# Fitting a minibinder to a HicA toxin

How does a small protein cover a greasy patch without stranding the charges around it? The site on our target, a type II toxin-antitoxin system HicA family toxin, poses that problem: phenylalanines on its strands lie beside a helical leucine, bordered by lysines and other polar groups.

Target: MATLKIRDINKALLKKGFFSQESDHTFFYLFVNGQKTSIWTKYSHGEKEIGNPLIAQMASQTKLEKDQFMDLIRCPLSKEKYIDILKNNGHIK

Starting binder, 67 residues: QEEEISFNELVKLFKKQAGYSEERARKAASILEKYGASLEAVIYALKNYKGKKAANAIDFILRLLED

The predicted pose of the binder on its target:
């Protein structure tokens, strides 16, 4: 069973182009070339770790397969490579 | 291609847009650099928010990075 620590998600997303805002959830919005994209994800307050269901949800929101999302968080998927995936899939221009 | 802002330029931006002291601005910029945070979104927030709103947004991100 895969798990991710929320602190690792926070650091990875902030490193890879996301901006975070606190509201009823913790939201992350992807910026590319200084402009906000339509790509976002979130998690509920009070979480310290997330498991497979929430990992799958965040992967879907960031437009990745689950293993690509794991690679985004665990570091081998770079910001530049992630942006390439989004362009190739038509999610950003 | 992304524009890169120098450390000193980022410090000036924090002081101007978020009302940080010199010391607070240098600490904030240092944390962002240490953790490799994407500056694009931070710069956007600083230019589109001002005063307390900008400070709150940056302080939240700094808390996430140091947690």
């Amino acid at each position: 069973m895969a798990t991710l620590k929320i602190r690792d998600i926070n650091k990875a997303l902030l490193k890879k182009g996301f901006f975070s805002q606190e509201s009823d959830h913790t939201f992350f919005y992807l910026f590319v070339n200084g402009q906000k994209t339509s790509i976002w994800t979130k998690y509920s307050h009070g979480e310290k770790e997330i498991g497979n269901p929430l990992i799958a949800q965040m992967a879907s929101q960031t437009k990745l397969e689950k293993d690509q999302f794991m690679d985004l968080i665990r570091c081998p998927l770079s910001k530049e490579k992630y942006i390439d995936i989004l362009k190739n899939n038509g999610h950003i221009k | 291609q992304e524009e890169e802002i120098s450390f000193n330029e980022l410090v000036k931006l924090f002081k101007k847009q978020a009302g940080y002291s010199e010391e607070r601005a240098r600490k904030a910029a240092s944390i962002l650099e240490k953790y490799g945070a994407s500056l694009e979104a931070v710069i956007y927030a600083l230019k589109n928010y001002k005063g307390k709103k900008a400070a709150n947004a940056i302080d939240f991100i700094l808390r996430l990075l140091e947690d």

Every structure and every effect on binding here comes from computation, not experiment. Each trial mutates the best design so far, which we call the template.

## The rim of the interface

Problem: Is the Y35->F/A37->L variant going to bind the target worse?

Solution: Yes, far worse, by prediction. Binder Y35, in helix 2, grazes target K11 and K15, while loop residue A37 grazes target L14 and K15. Afterwards F35 brushes only K15, and L37 has no lasting contact. Binder S38 also loses its backbone hydrogen bond to target L14, suggesting that the pair unsettles the loop.

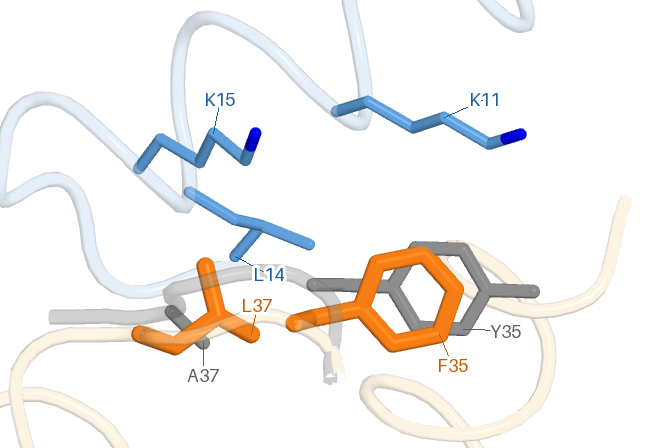
Y35->F/A37->L near target K11, L14 and K15, with old side chains gray, new ones orange and target residues blue. Each close-up shows one of several predicted models, with close polar atoms joined by dashes; the text counts only contacts that most of the models share.

Problem: True or false: the Y44->L variant would outperform the template in binding the target.

Solution: False, they are predicted to roughly tie. In helix 3, binder Y44 rests on target F31, and leucine reaches G34 as well. Binder A45 gains contact with F31, but binder E40 loses its salt bridge to target K79. Such gains and losses may cancel, and the template stays.

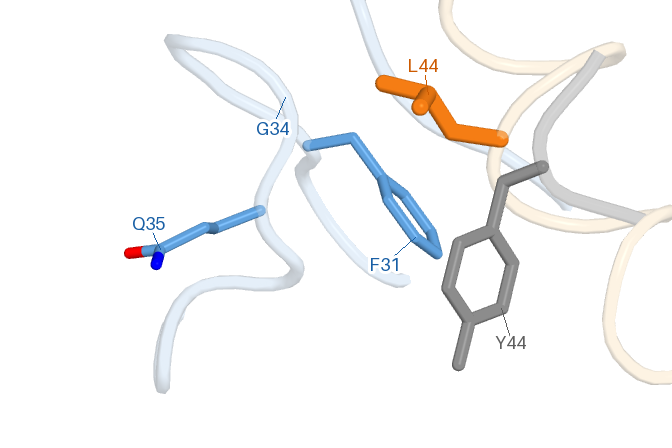
Y44->L beside target F31, G34 and Q35.

Problem: We would like to know whether E40->D/F60->Q should be considered a downgrade from the template.

Solution: Yes, a large predicted downgrade. In helix 3, binder D40 keeps the hydrogen bond to the target's N33 backbone and the salt bridge to K79. In helix 4, binder F60 spreads across target S20, Q21, E22 and T26, whereas glutamine engages only E22, albeit with a hydrogen bond. Losing the broad ring is the likelier cause, though this trial does not isolate it.

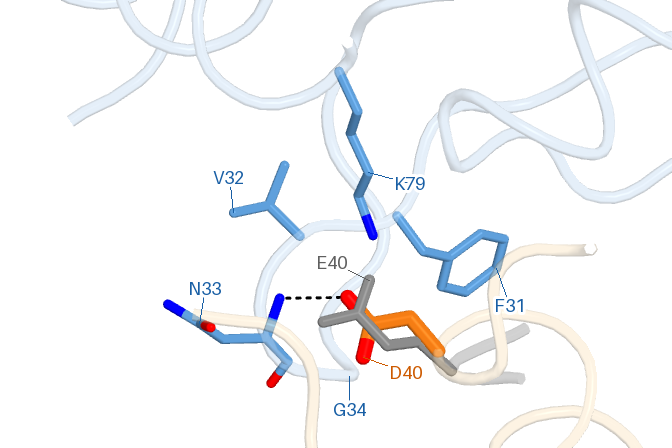
E40->D among target F31, V32, N33, G34 and K79.

Problem: Predict the outcome of E3->Y/G36->D on complex formation with the target.

Solution: Complex formation is predicted to be favored, and both mutations enter the template. Binder E3, in helix 1, has no stable partner, while tyrosine meets target G34. In the binder's loop, G36 only skims target K15, but aspartate lies against it and forms a salt bridge. Binder Y35 also settles against target K11. A carboxylate suits this lysine-rich edge, although we cannot divide the credit.

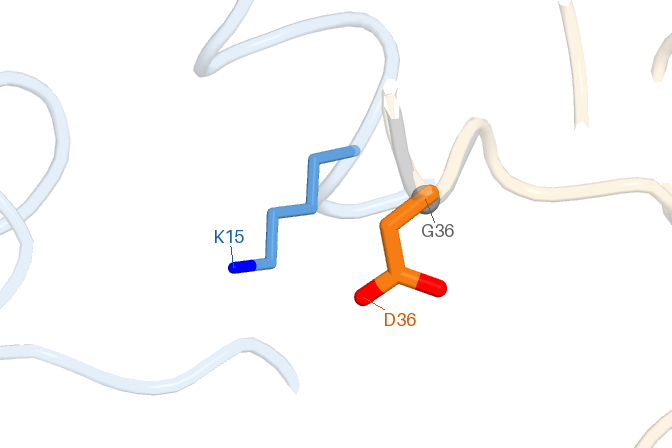
G36->D beside target K15.

Problem: Would the Y44->N variant outcompete the template for the target?

Solution: Yes, it is predicted to, and N44 is carried forward. Asparagine keeps tyrosine's contact with target F31 and adds G34. Binder A45 gains target F31, while binder A41 leaves target F19. Leucine makes these same changes yet only ties, on the earlier template, so contacts alone do not explain the gain.

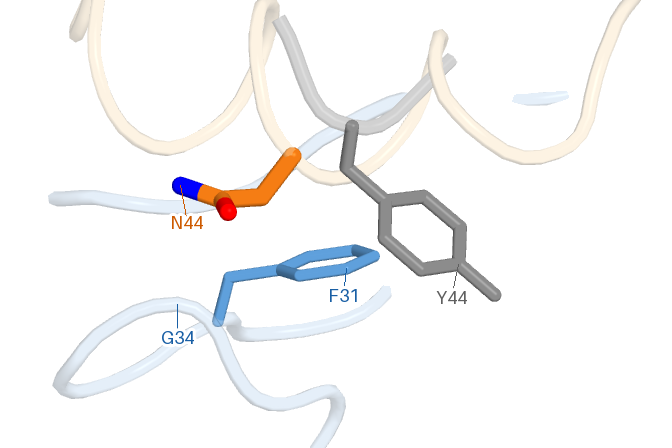
Y44->N beside target F31 and G34.

## The helices over the hydrophobic patch

Problem: Would L64->Y/D67->Q be a stronger or a weaker candidate for binding the target?

Solution: Much weaker, the prediction says. Binder L64, in helix 4, nestles among target N10, L14 and F28, while terminal D67 hardly reaches target R7. The variant cannot be placed reliably, so its contacts are unknown. Tyrosine may be too large for leucine's niche.

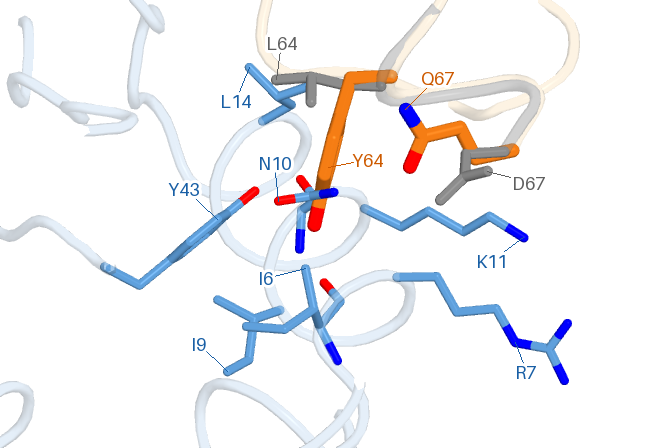
L64->Y/D67->Q overlaid on the template's pose, near target R7, N10, L14 and Y43.

Problem: Is the E2->P/L64->Y variant going to bind the target worse?

Solution: Yes, it is expected to bind far worse, and again no dependable arrangement emerges. Binder E2, in helix 1, makes no lasting target contact, though proline could affect that helix. The mutation shared with the previous trial, L64->Y, is the natural suspect, but it is never tested alone.

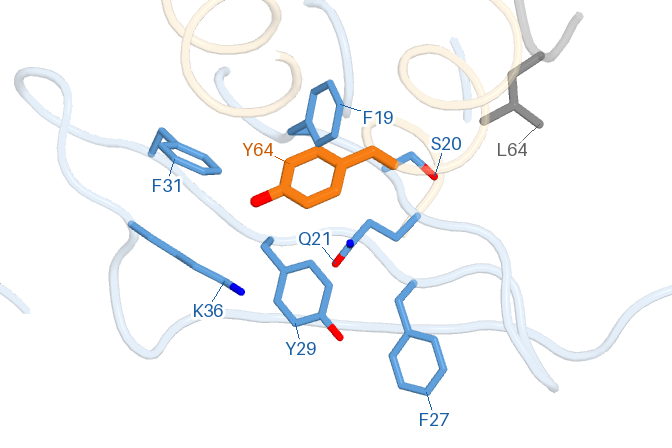
L64->Y overlaid on the template's pose, with target F19, S20, Q21 and F31.

Problem: True or false: the A41->I variant would outperform the template in binding the target.

Solution: False, it is predicted to underperform badly. Binder A41, in helix 3, sits against target F31, and with isoleucine the binder's placement becomes uncertain. A hydrophobic neighbor need not have room to spare: a branched side chain probably crowds a space that fits a methyl group.

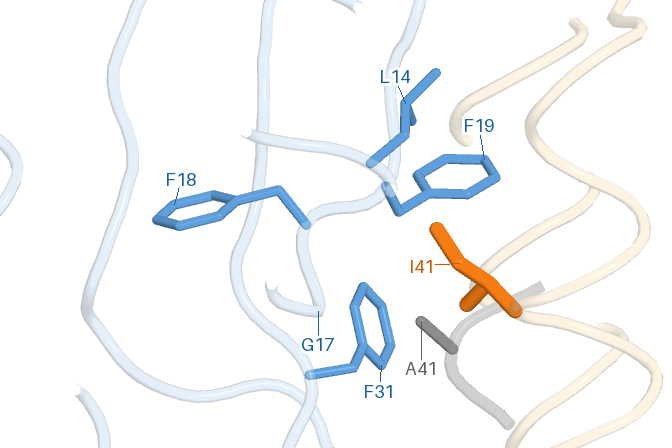
A41->I among target L14, G17, F18, F19 and F31.

Problem: Should we consider the F60->Y variant a downgrade from the template?

Solution: Yes, a severe one in the calculation. Binder F60 covers target S20, Q21, E22 and T26, and adding just a hydroxyl leaves no trustworthy complex. Perhaps that oxygen clashes, or is buried without a hydrogen-bond partner.

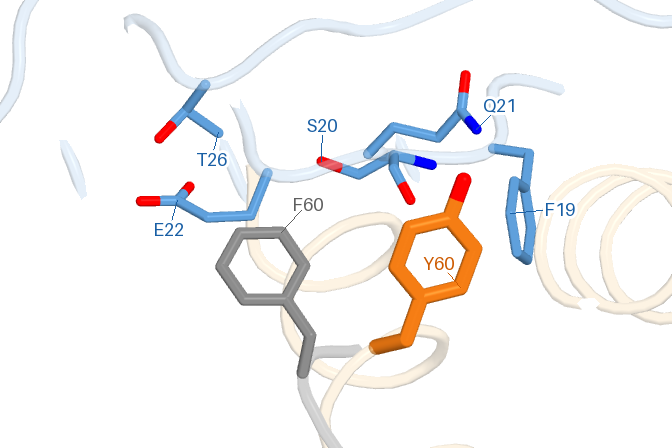
F60->Y overlaid on the template's pose, near target S20, Q21, E22 and T26.

Problem: Predict the outcome of A45->E on complex formation.

Solution: It is predicted to be strongly disfavored. Binder A45, in helix 3, touches target F19 and F31, and glutamate retains only F19. Farther off, binder D36 loses its salt bridge to target K15, and binder S38 its hydrogen bond to target K79. A larger, charged group against these rings plausibly shifts the whole binder.

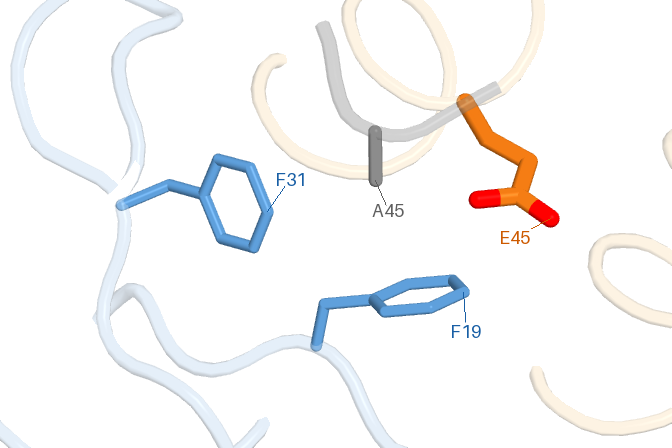
A45->E beside target F19 and F31.

## The loops and their neighboring helices

Problem: Would the A37->N/Y49->F variant outcompete the template for the target?

Solution: No, it is predicted to lose heavily. In the binder's loops, A37 lightly touches target L14 and K15, while Y49 leans on target F19 and hydrogen-bonds to Q21. Phenylalanine cannot make that bond, and asparagine might disturb its own loop. Without a reliable structure, either could be responsible.

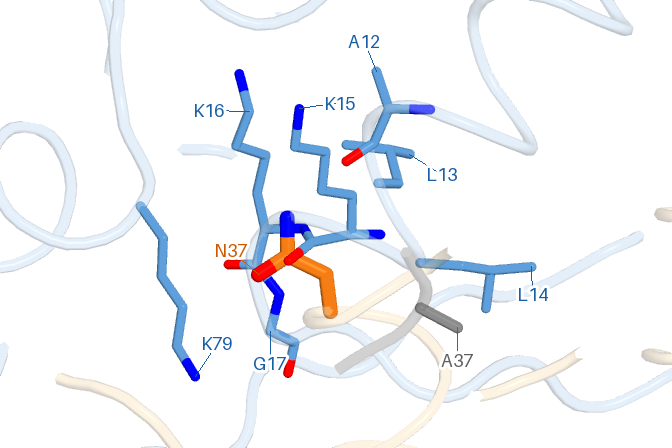
A37->N overlaid on the template's pose, near target L14, K15, G17 and K79.

Problem: Would E40->Y/L65->M be a stronger or a weaker candidate for binding?

Solution: Far weaker, as modelled. Binder E40 now only skirts target N33, G34 and K79, while L65, in helix 4, presses on target K11 and L14. The new contacts are unresolved. Removing a negative charge near a lysine may matter, as may trading leucine for a more flexible chain.

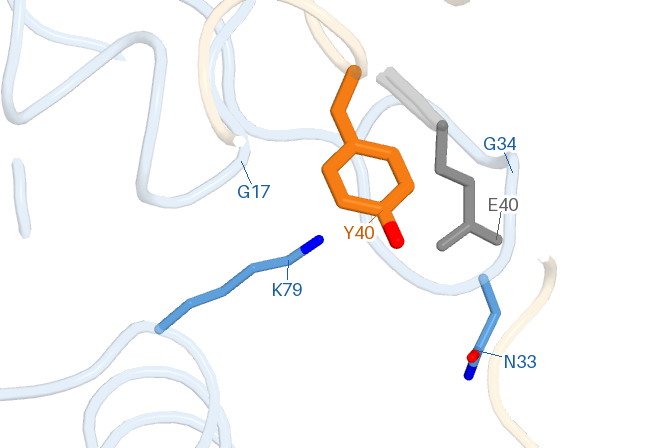
E40->Y overlaid on the template's pose, near target G17, N33, G34 and K79.

Problem: Is the A45->K variant going to bind the target worse?

Solution: Yes, predicted binding is far worse. Lysine replaces the methyl group lying against target F19 and F31, and no convincing fit results. Since both charges fare badly here, the trouble is probably bulk or the burial of any charge.

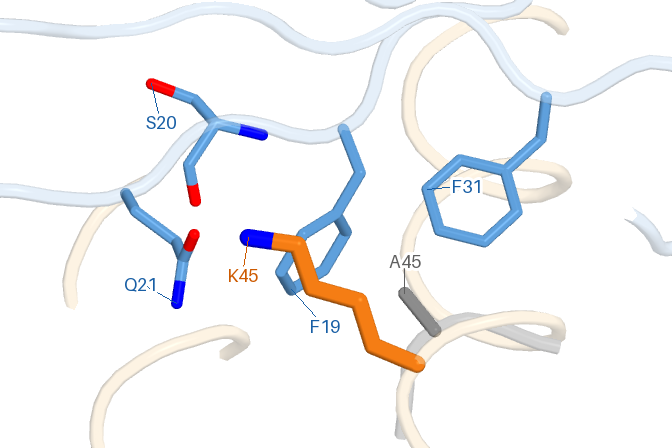
A45->K overlaid on the template's pose, near target F19, S20, Q21 and F31.

Problem: True or false: the S38->W variant would outperform the template in binding.

Solution: False, it is expected to fall far behind. Binder S38 hydrogen-bonds backbone to backbone with target L14, lies against G17 and hydrogen-bonds to K79. The variant's position is uncertain, but tryptophan lacks serine's hydroxyl and is probably too bulky to let the backbones approach.

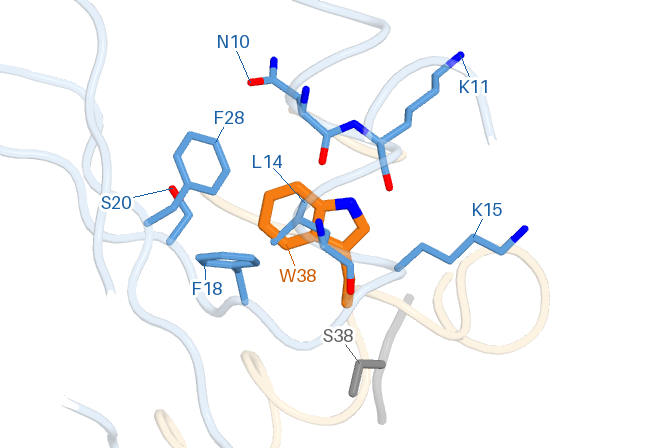
S38->W overlaid on the template's pose, with target K11, L14, K15 and F18.

Problem: We would like to know whether Y35->E/E40->R counts as a downgrade.

Solution: Yes, a steep computed downgrade, with no clear binding mode. The binder gives up the Y35 ring that rests on target K11, and position 40 turns positive near target K79. Lost packing and charge repulsion are both plausible, and the pair does not distinguish them.

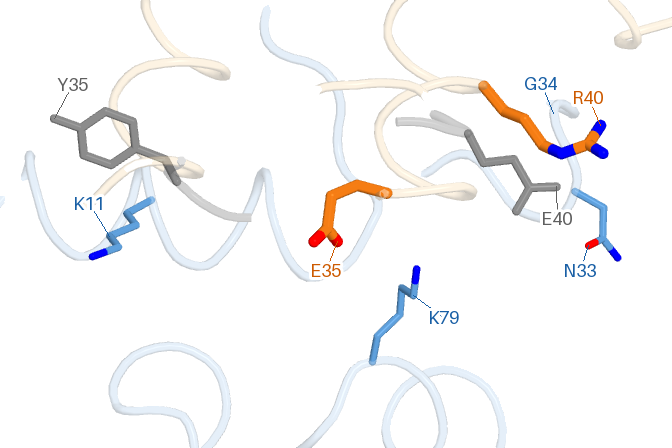
Y35->E/E40->R with target K11, N33, G34 and K79.

Problem: Predict the outcome of A41->K/A45->L on complex formation.

Solution: It is predicted to be heavily disfavored. Both binder alanines face target F31, with A45 also on F19, and their replacements cannot be located with confidence. Every enlargement tried at either position fares poorly, suggesting a tight fit, although leucine's own effect is not isolated.

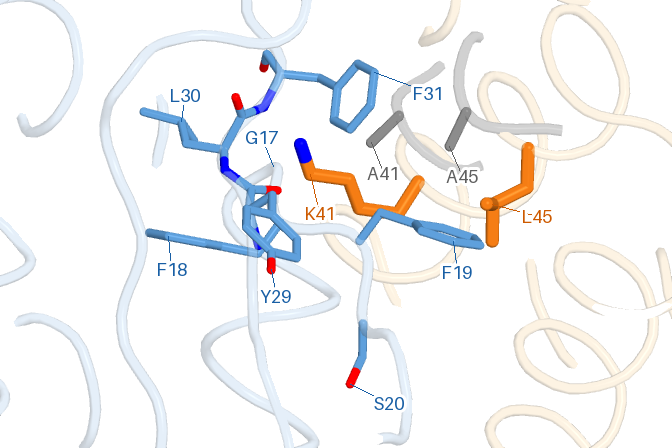
A41->K/A45->L overlaid on the template's pose, near target G17, F19 and F31.

Problem: Would the F60->E variant outcompete the template for the target?

Solution: No, it is predicted to lose by a wide margin, and no credible complex appears. The binder loses the ring spanning target S20, Q21, E22 and T26, and glutamate may repel E22. Taken with glutamine and tyrosine, this suggests a preference for a flat, wholly nonpolar side chain.

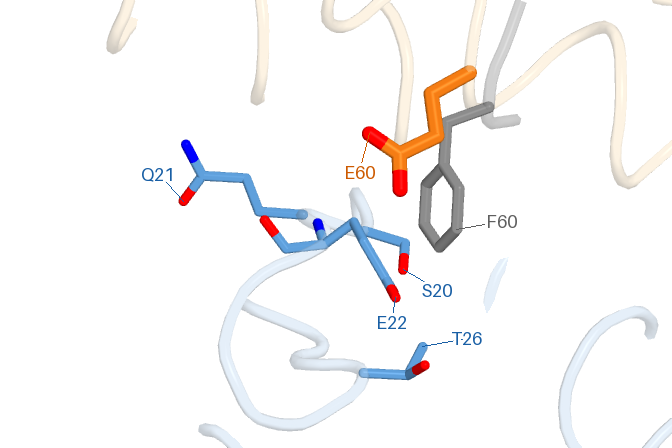
F60->E overlaid on the template's pose, near target S20, Q21, E22 and T26.

## The whole interface

The best design carries E3->Y/G36->D/Y44->N. It is predicted to bind better than the start, through a confidently modelled interface.

Final sequence: QEYEISFNELVKLFKKQAGYSEERARKAASILEKYDASLEAVINALKNYKGKKAANAIDFILRLLED

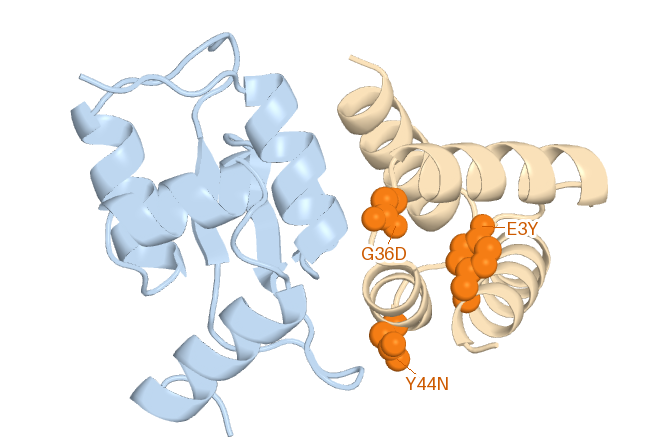
The final complex, with the target pale blue, the binder pale orange and the side chains of E3->Y/G36->D/Y44->N as orange spheres.

What, then, does this target want? The predictions favor a close-fitting nonpolar center. Small binder residues A41 and A45, alongside V42 and L46, cover the patch formed by target F19 and F31. The binder's aliphatic I61, L64 and L65 surround target L14, and its F60 ring lies across the strands.

At the rim, they favor keeping binder S38 against the target backbone, Y35 on target K11 and Y49 bonded to target Q21, with asparagine at 44. Binder D36 pairs with target K15. Its benefit is never separated from that of Y3, though Y3 is absent from the final contacts.

They argue against bulk at binder positions 38, 41 and 45, charge at 45, and polar groups at 60. On the less direct evidence of paired mutations, they also discourage tyrosine at 64 and a positive charge at 40.